# Mutating a nanobody against a HicB-like antitoxin

Our target is the HicB-like antitoxin of toxin-antitoxin system domain-containing protein, from Enterobacterales.

Here is its sequence: MLYPAFIEIDTDGTASGWFPDVDGCIFAGKDIDEACADAASAIRAHFEALVENELKIPAPKPMQEHIIANAAEYTGGQWAVINVDGNQVN

And here is our starting nanobody, numbered sequentially along the chain: EVQLVESGGGLVQPGGSLRLSCAASGYPIRDLITGWYRQAPGKGREFVAAIFKLGGTNYADSVKGRFTISRDNSKNTVYLQMNSLRAEDTAVYYCAARDFVDVDKDYWGQGTQVTVSS

Backbone model:
Amino acid sequence: MLYPAFIEIDTDGTASGWFPDVDGCIFAGKDIDEACADAASAIRAHFEALVENELKIPAPKPMQEHIIANAAEYTGGQWAVINVDGNQVN
Amino acid sequence: EVQLVESGGGLVQPGGSLRLSCAASGYPIRDLITGWYRQAPGKGREFVAAIFKLGGTNYADSVKGRFTISRDNSKNTVYLQMNSLRAEDTAVYYCAARDFVDVDKDYWGQGTQVTVSS
Repeated sequence: MLYPAFIEIDTDGTASGWFPDVDGCIFAGKDIDEACADAASAIRAHFEALVENELKIPAPKPMQEHIIANAAEYTGGQWAVINVDGNQVN
Repeated sequence: EVQLVESGGGLVQPGGSLRLSCAASGYPIRDLITGWYRQAPGKGREFVAAIFKLGGTNYADSVKGRFTISRDNSKNTVYLQMNSLRAEDTAVYYCAARDFVDVDKDYWGQGTQVTVSS
């Protein structure tokens, strides 16, 4: 499934962000490439913890829906889409 | 080494307000992602809010509209303004931070107790 992620990139190249559909799933890196790698790792770890505690995996909403609902919250950054496939463990 | 010290917790009645502070030392708070987490008795640690390097903020659904995270870089301090408090907000509140170089290392404060009770 594809999850939108919102990413801030500072003038020094550092990047960080969060997944609007996944409470508490944040990520960071010294550049955009590391931040995206951290995002993929963080959301996978977050979902593994949810499953371990018998909690539901939140469904992704389209990026446009988040922008429309909270336009002011999503300014000055960039969007990425992170693919999460539960069958990639092995 | 980054050190975080929370303050501002206490006993408050339902509907009341509290303001938590997280004073950082050893590193500029501007260069950290800083947030608040909470843990109620018998429950796991729960995300509350985060503030990002460029001022972006993210909130748990359970606190949106009631809690506000903010940062004062000149005081190296992050705040959590908690309004319309409910019994369910009773927990130990922890300040946490992450730098951009070692994304696997989290820094945690010792926590401050918030109790919402009539």

Every structure and every verdict on binding that follows comes from computation rather than experiment.

## Step 1: p.Leu54Lys, p.Thr57Val, p.Phe100Ile and p.Val103Lys

With these four nanobody mutations, predicted binding improves. In CDR2, Lys54 keeps the backbone hydrogen bond to target Glu8 and brings positive charge to an acidic patch, while position 57 stays peripheral. In CDR3, Ile100 still rests on target Thr14, Ala28 and Gly29 but gives up phenylalanine's wider reach, and Lys103 leaves target Ala28 and Asp38. The binder's Arg98 loses its salt bridge to that aspartate, but its Asp104 also escapes the like charge. Better electrostatics may explain the gain. We carry all four forward as the running best.

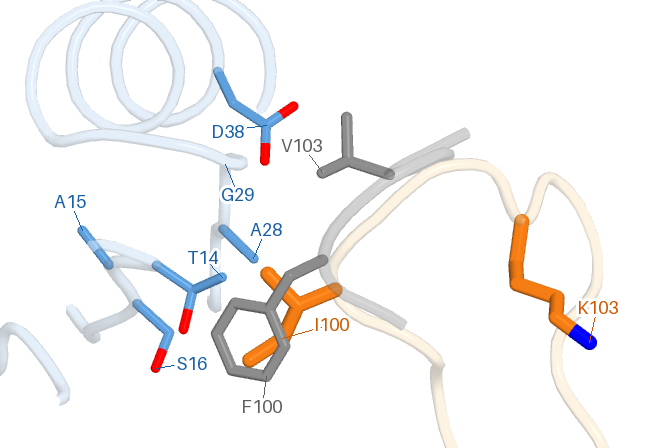
Here are p.Phe100Ile and p.Val103Lys, old side chains gray and new ones orange, with target residues including Thr14, Ala28 and Asp38 in blue. Throughout, dashed lines are the polar contacts of just the one model drawn; some don't hold up in repeat predictions, and the text doesn't count them.

## Step 2: p.Ile33Gln and p.Gly55Tyr

Predicted affinity for this pair is severely compromised. The complex cannot be modelled reliably, so we have only the old contacts to go on: Ile33 lies against target Ser16, and Gly55 grazes target Glu8. Either lost nonpolar packing or added bulk could be responsible. We keep neither.

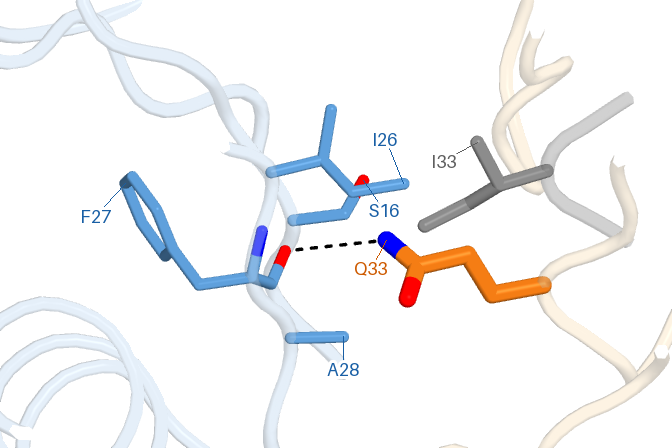
We see p.Ile33Gln with target Ser16, Ile26, Phe27 and Ala28.

## Step 3: p.Gly56Met and p.Asn58Phe

For these two, the predicted outcome is a loss of affinity. Met56 reaches target Phe6, Trp18 and Tyr74, but glycine's backbone hydrogen bond to target Glu8 disappears. Phe58 simply leans on target Trp18, as asparagine does. The added packing apparently cannot make up for that bond, and the running best stands.

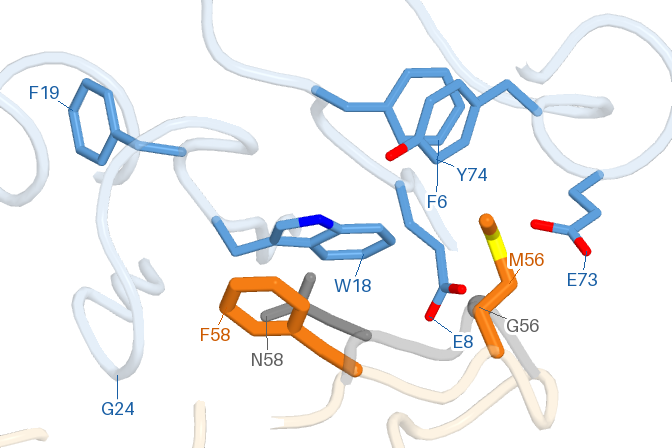
Here p.Gly56Met and p.Asn58Phe appear with target Phe6, Glu8, Trp18 and Tyr74.

## Step 4: p.Val57Asn, p.Asn58Tyr and p.Val101Asp

Against the running best, this trio is predicted to bind more weakly. Tyr58 stays on target Trp18 and adds hydrogen bonds to the target backbone at Phe19, Val22, Asp23 and Gly24. Position 57 remains marginal, while Asp101 abandons valine's packing against target Lys30. That loss, or extra negative charge near an acidic target, may outweigh the new bonds. We drop all three.

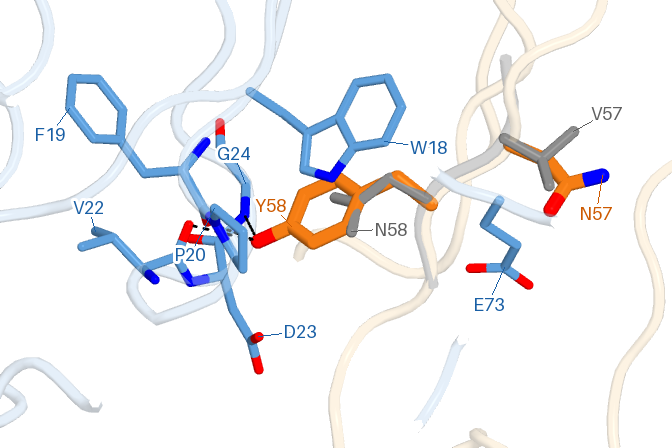
This view shows p.Asn58Tyr and p.Val57Asn with target Trp18, Phe19, Asp23 and Glu73.

## Step 5: p.Arg30Tyr, p.Gly56Trp, p.Val57Arg and p.Tyr59His

This set leaves computed affinity greatly diminished versus the running best. Tyr30, in CDR1, forfeits arginine's salt bridge to target Asp10. Trp56 spreads over target Phe6, Glu8, Trp18 and Glu73 through Thr75, and even hydrogen-bonds to Glu8, but glycine's backbone bond is gone. Positions 57 and 59 stay at the fringe. A broader footprint is evidently no guarantee, and nothing carries forward.

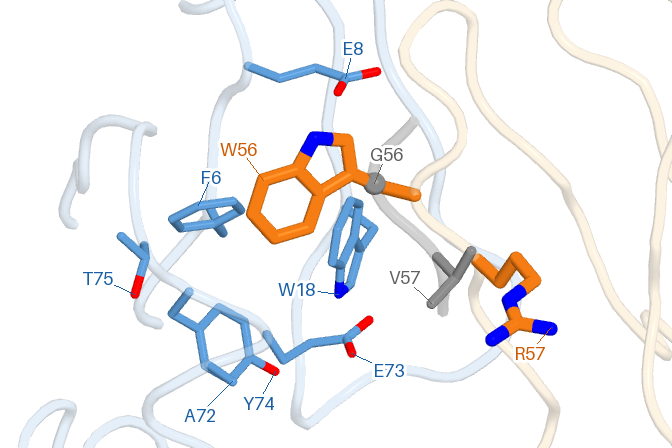
Target Phe6, Glu8, Trp18 and Glu73 accompany p.Gly56Trp and p.Val57Arg.

## Step 6: p.Arg30Lys and p.Ile100Leu

With these two, predicted binding holds roughly steady. The binder's Lys30 keeps the charge but loses the bridge to target Asp10. Leu100 sits against target Thr14, Ser16 and Ala28 and pairs its backbone with that of target Gly29. Either both changes matter little or they cancel. We stay with Arg30 and Ile100.

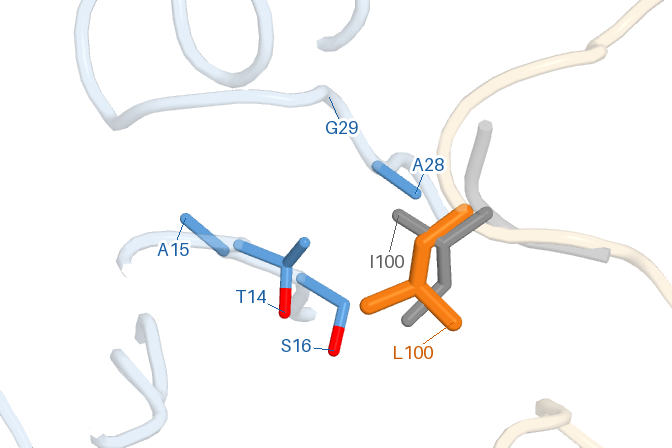
We see p.Ile100Leu with target Thr14, Ser16, Ala28 and Gly29.

## Step 7: p.Gly55Val and p.Tyr59Asp

Modelled affinity for this pair is badly compromised. Neither position does more than brush the target, before or after. Elsewhere, though, the binder's Lys54 stops packing against target Glu8, and its Asp61 loses a backbone hydrogen bond to target Asp23. Valine may distort a loop that needs glycine's flexibility, and Asp59 may be repelled by target Asp23. We discard both.

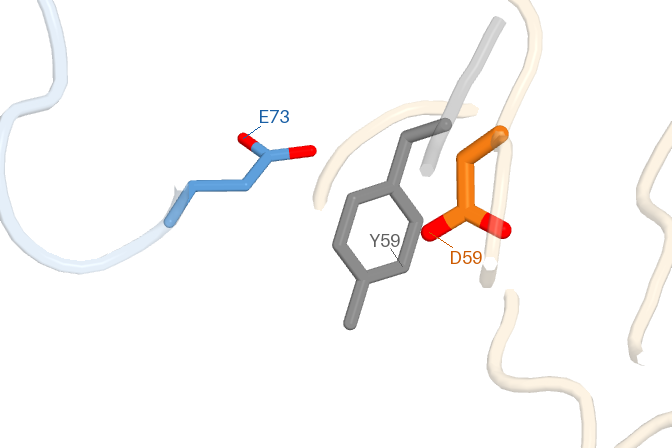
Here p.Tyr59Asp is drawn with target Glu73.

## Step 8: p.Phe52Met and p.Asn58Gln

For these CDR2 mutations, the predicted outcome is a gain of affinity. Met52 covers target Gly17, Trp18 and Ile26, a smaller patch than phenylalanine does. Gln58, one methylene longer than asparagine, keeps target Trp18, adds Asp23 and hydrogen-bonds to the target backbone at Phe19, Val22 and Gly24.

The binder's Lys54 trades its backbone bond with target Glu8 for a bond to the backbone of target Ile9, while its Arg98 and Lys103 bond to the target backbone at Ile26 and Ala28, respectively. Glutamine's reach is an appealing explanation, but we cannot divide the credit. Both mutations join the running best.

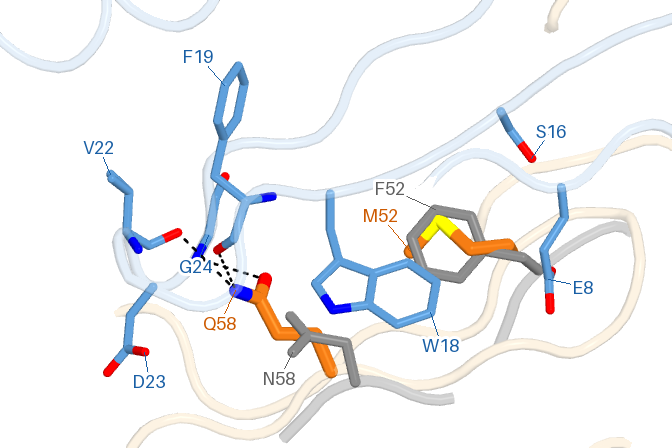
This view shows p.Phe52Met and p.Asn58Gln with target Trp18, Phe19, Val22 and Gly24.

## Step 9: p.Ile33Met, p.Gly56Ala, p.Tyr59Met and p.Ile100Ser

Compared with the running best, this design is far weaker in predicted binding. Positions 33 and 59 keep their contacts. Ala56 meets target Trp18 and Glu73 but lacks the backbone bond to target Glu8, and little Ser100 only skims the surface that isoleucine covers. The binder's Lys53 also lets go of target Asp12 and Thr14. These losses probably add up, and we keep none of the mutations.

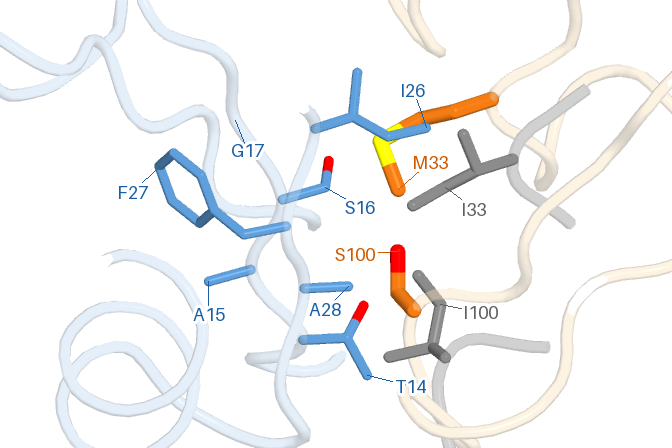
Target Thr14, Ser16, Ile26 and Ala28 accompany p.Ile100Ser and p.Ile33Met.

## Step 10: p.Gln58Asn and p.Lys103Asn

This pair leaves expected affinity diminished versus the running best. Asn58 retains only target Trp18, seemingly too short to bond to the loop beyond it. Asn103 loses everything lysine offers here: a hydrogen bond to target Ala28, a salt bridge to target Glu34 and packing against target Asp38. Either loss could matter, so Gln58 and Lys103 stay.

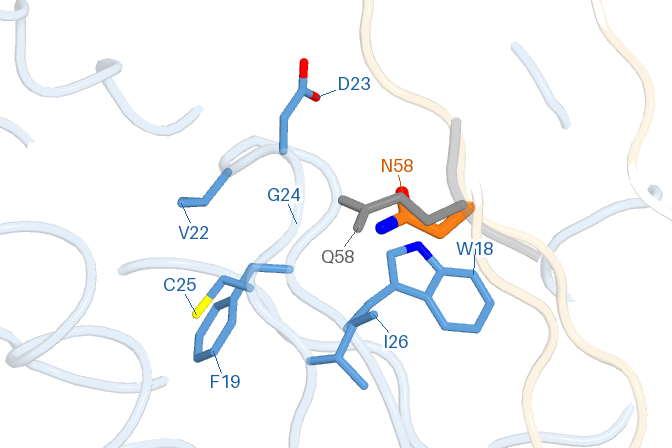
We see p.Gln58Asn with target Trp18, Phe19, Val22 and Gly24.

## Step 11: p.Ile29Val, p.Tyr59Ala and p.Asp106Val

With these three, computed binding improves, and the contacts do little to explain why. Positions 29 and 106 have no lasting target contact in either form, and position 59 only grazes target Asp23. The binder's Ala60 now settles against that aspartate, while its Arg98 and Lys103 lose their bonds to the target backbone. Removing a negative charge or a bulky ring may help indirectly. This becomes the running best.

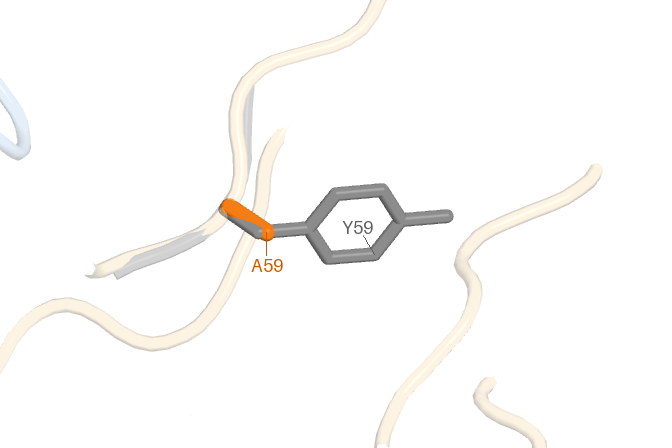
Here is p.Tyr59Ala, with no target residue near enough to draw.

## Step 12: p.Lys54Leu and p.Ile100Phe

Predicted affinity for this return to two starting residues is compromised. Leu54 still lies against target Glu8 and Asp10 and makes a backbone bond to Glu8, but it lacks lysine's charge and its bonds to the target backbone at Ile9 and Gly76. Phe100 gains target Ala15 and Ser16 but loses Gly29, and the binder's Val101 comes off target Lys30. This agrees with step 1 without separating the two positions. We retain Lys54 and Ile100.

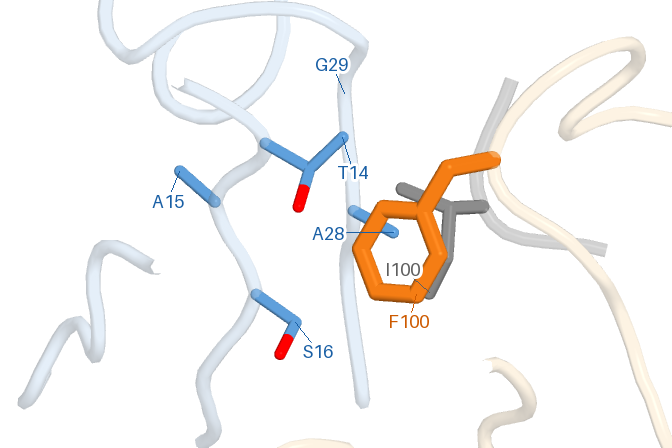
This view shows p.Ile100Phe with target Thr14, Ala15, Ser16 and Ala28.

## Step 13: p.Met52Tyr and p.Lys53His

For these neighbours, the predicted outcome is a large loss of affinity. Tyr52 preserves most of methionine's packing. His53 hydrogen-bonds to target Thr14 and Ser16, but this shorter, mostly neutral side chain loses lysine's salt bridges to target Asp10 and Asp12. The binder's Lys54 takes over from its Arg30 in bridging to target Asp10, apparently too little compensation. The running best is unchanged.

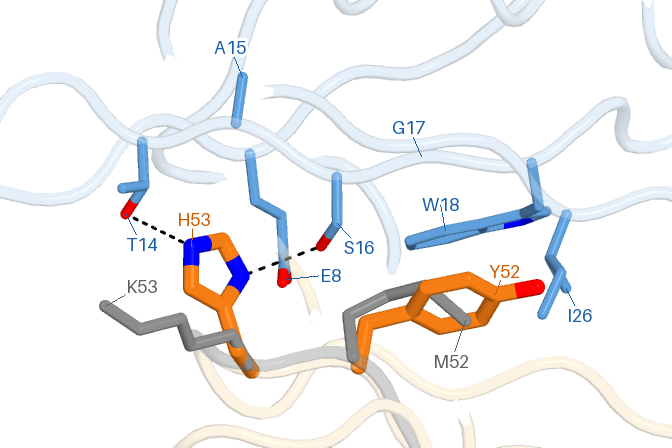
Target Thr14, Ser16, Trp18 and Ile26 accompany p.Met52Tyr and p.Lys53His.

## Step 14: p.Gly56Asn, p.Arg98Trp and p.Ile100Lys

Against the running best, this trio is modelled as much weaker. Asn56 contacts target Trp18 and Glu73 without the backbone bond to Glu8. Arg98 bridges to target Asp38 in the running best, and tryptophan exchanges that for packing against target Ile26. Lys100 finds salt bridges to target Asp10 and Asp12 but leaves Ala28 and Gly29. The new charge pairs seem unable to cover these losses, and we drop all three.

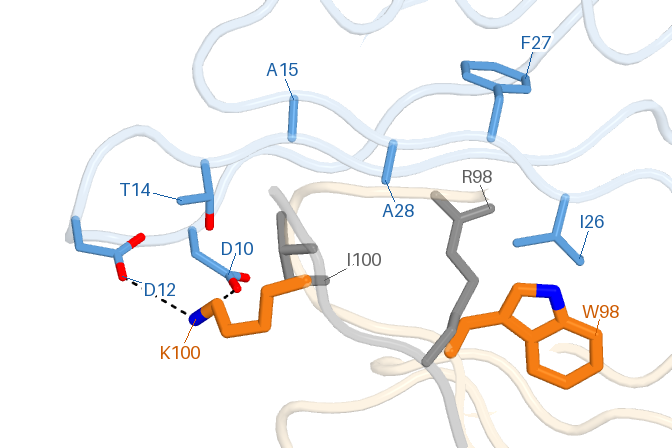
We see p.Ile100Lys and p.Arg98Trp with target Asp10, Asp12, Ile26 and Ala28.

## Step 15: p.Lys54Arg, p.Gly56Val and p.Ala59Ile

These mutations leave predicted affinity sharply diminished versus the running best. Arg54 keeps much of lysine's role at target Glu8, Asp10 and Gly76, and position 59 remains marginal. Val56 again swaps the backbone bond for contact with target Trp18 and Glu73. The binder's Gln58 also loses its bonds to target Phe19 and Val22, suggesting that CDR2 sits differently. None is kept.

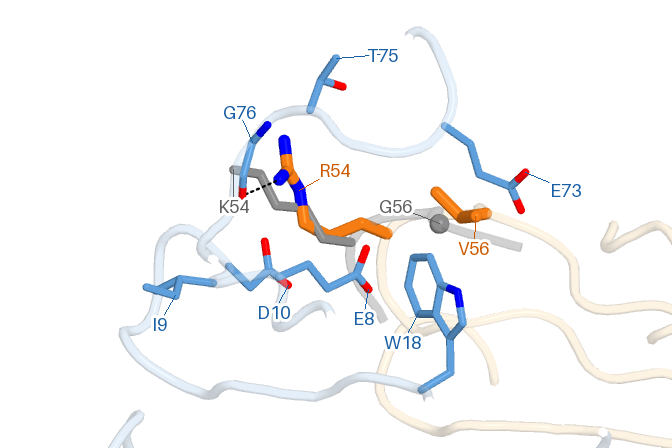
Here p.Lys54Arg and p.Gly56Val appear with target Glu8, Asp10, Trp18 and Gly76.

## Step 16: p.Gln58Val and p.Ala59Lys

With this pair, modelled binding weakens. Val58 touches target Trp18 and Ile26, but its hydrocarbon side chain cannot make glutamine's hydrogen bonds, which plausibly contributes. Lys59 hardly engages target Asp23 despite the opposite charge, and the binder's Ala60 loses its contact there. We keep Gln58 and Ala59.

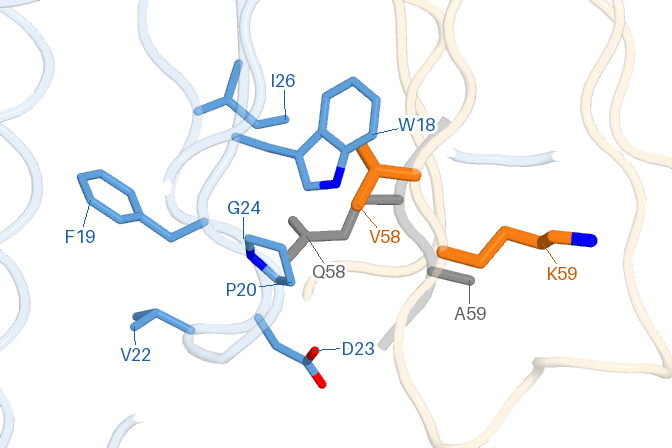
This view shows p.Gln58Val and p.Ala59Lys with target Trp18, Asp23 and Ile26.

## Step 17: p.Met52Phe and p.Arg98Lys

Expected affinity for these two is compromised. Phe52 covers the same target residues as methionine: Ser16, Gly17, Trp18 and Ile26. Lys98 loses the salt bridge to target Asp38, perhaps for want of arginine's reach, and the binder's Ala60 slips off target Asp23. The lost bridge is a likely suspect, though phenylalanine may share the cost. Neither carries forward.

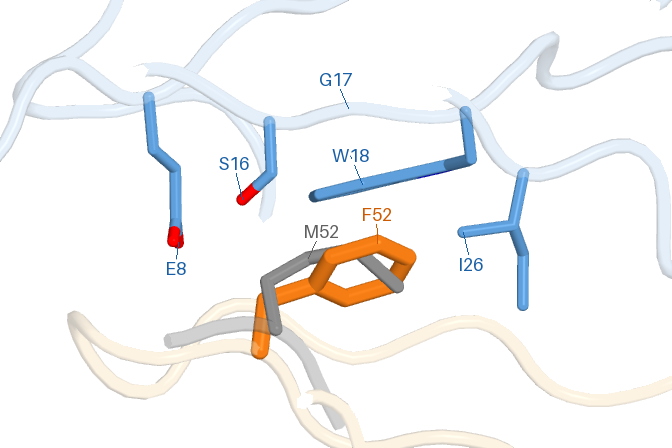
Target Ser16, Gly17, Trp18 and Ile26 accompany p.Met52Phe.

## Step 18: p.Arg30Tyr, p.Val57Leu, p.Gln58Ser and p.Ile100Leu

For this set, the predicted outcome is a loss of affinity. Tyr30 gives up the bridge to target Asp10, Leu57 stays peripheral, and Leu100 keeps target Ala28 and makes a backbone bond to Gly29 but leaves Thr14. Ser58 touches target Trp18 without glutamine's hydrogen bonds. Since step 6 tolerates both Leu100 and the lost bridge, suspicion falls on position 58, without proof. We keep none of the four.

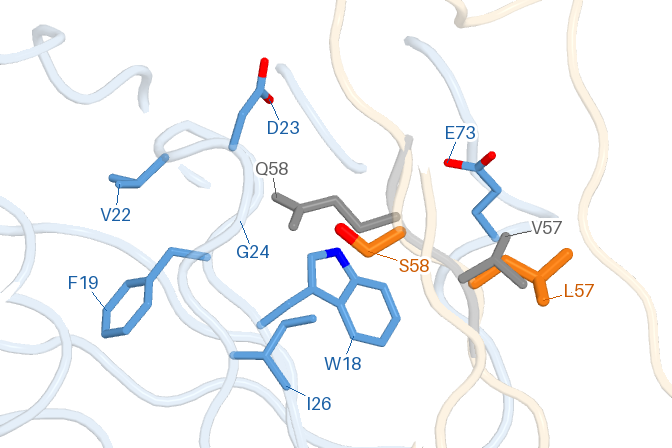
We see p.Gln58Ser and p.Val57Leu with target Trp18, Phe19, Val22 and Gly24.

## What this target wants from a binder

Our best design combines steps 1, 8 and 11, and is predicted to bind far better than the start, with a confidently modelled interface.

Here is its sequence: EVQLVESGGGLVQPGGSLRLSCAASGYPVRDLITGWYRQAPGKGREFVAAIMKKGGVQAADSVKGRFTISRDNSKNTVYLQMNSLRAEDTAVYYCAARDIVDKDKVYWGQGTQVTVSS

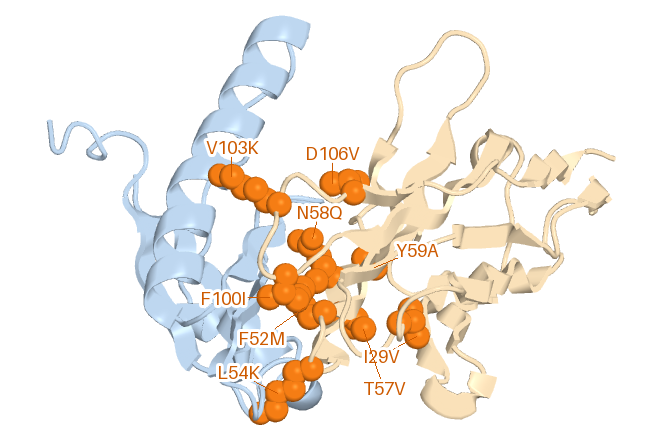
The whole final complex shows the target in pale blue and the binder in pale orange, with side chains that differ from the start as orange spheres.

The predictions favor an interface centred on the binder's CDR2. There, Lys53 pairs with target Asp10 and Asp12, Lys54 bonds to the nearby target backbone, and flexible, nonpolar Met52 covers target Ser16 through Trp18 and Ile26, helped by Ile33 from CDR1. At binder position 58 they favor glutamine, long and polar enough to bond to the target loop after Trp18, although the tyrosine variant shows that such bonds do not ensure a gain.

In CDR3, they favor Arg98 facing target Asp38 and a medium-sized aliphatic residue at 100, with Val101 against target Lys30. The framework's Phe47, Ala60 and Asp61 complete the interface around target Asp23.

They disfavor designs that replace the binder's Gly55 or Gly56, remove the charge at 53 or 54, shorten Gln58 or make position 100 polar. Because the mutations always come in groups, these lessons are inferences. The most consistent concerns Gly56: every replacement tried gains packing, loses the backbone bond to target Glu8 and belongs to a design predicted to bind more weakly.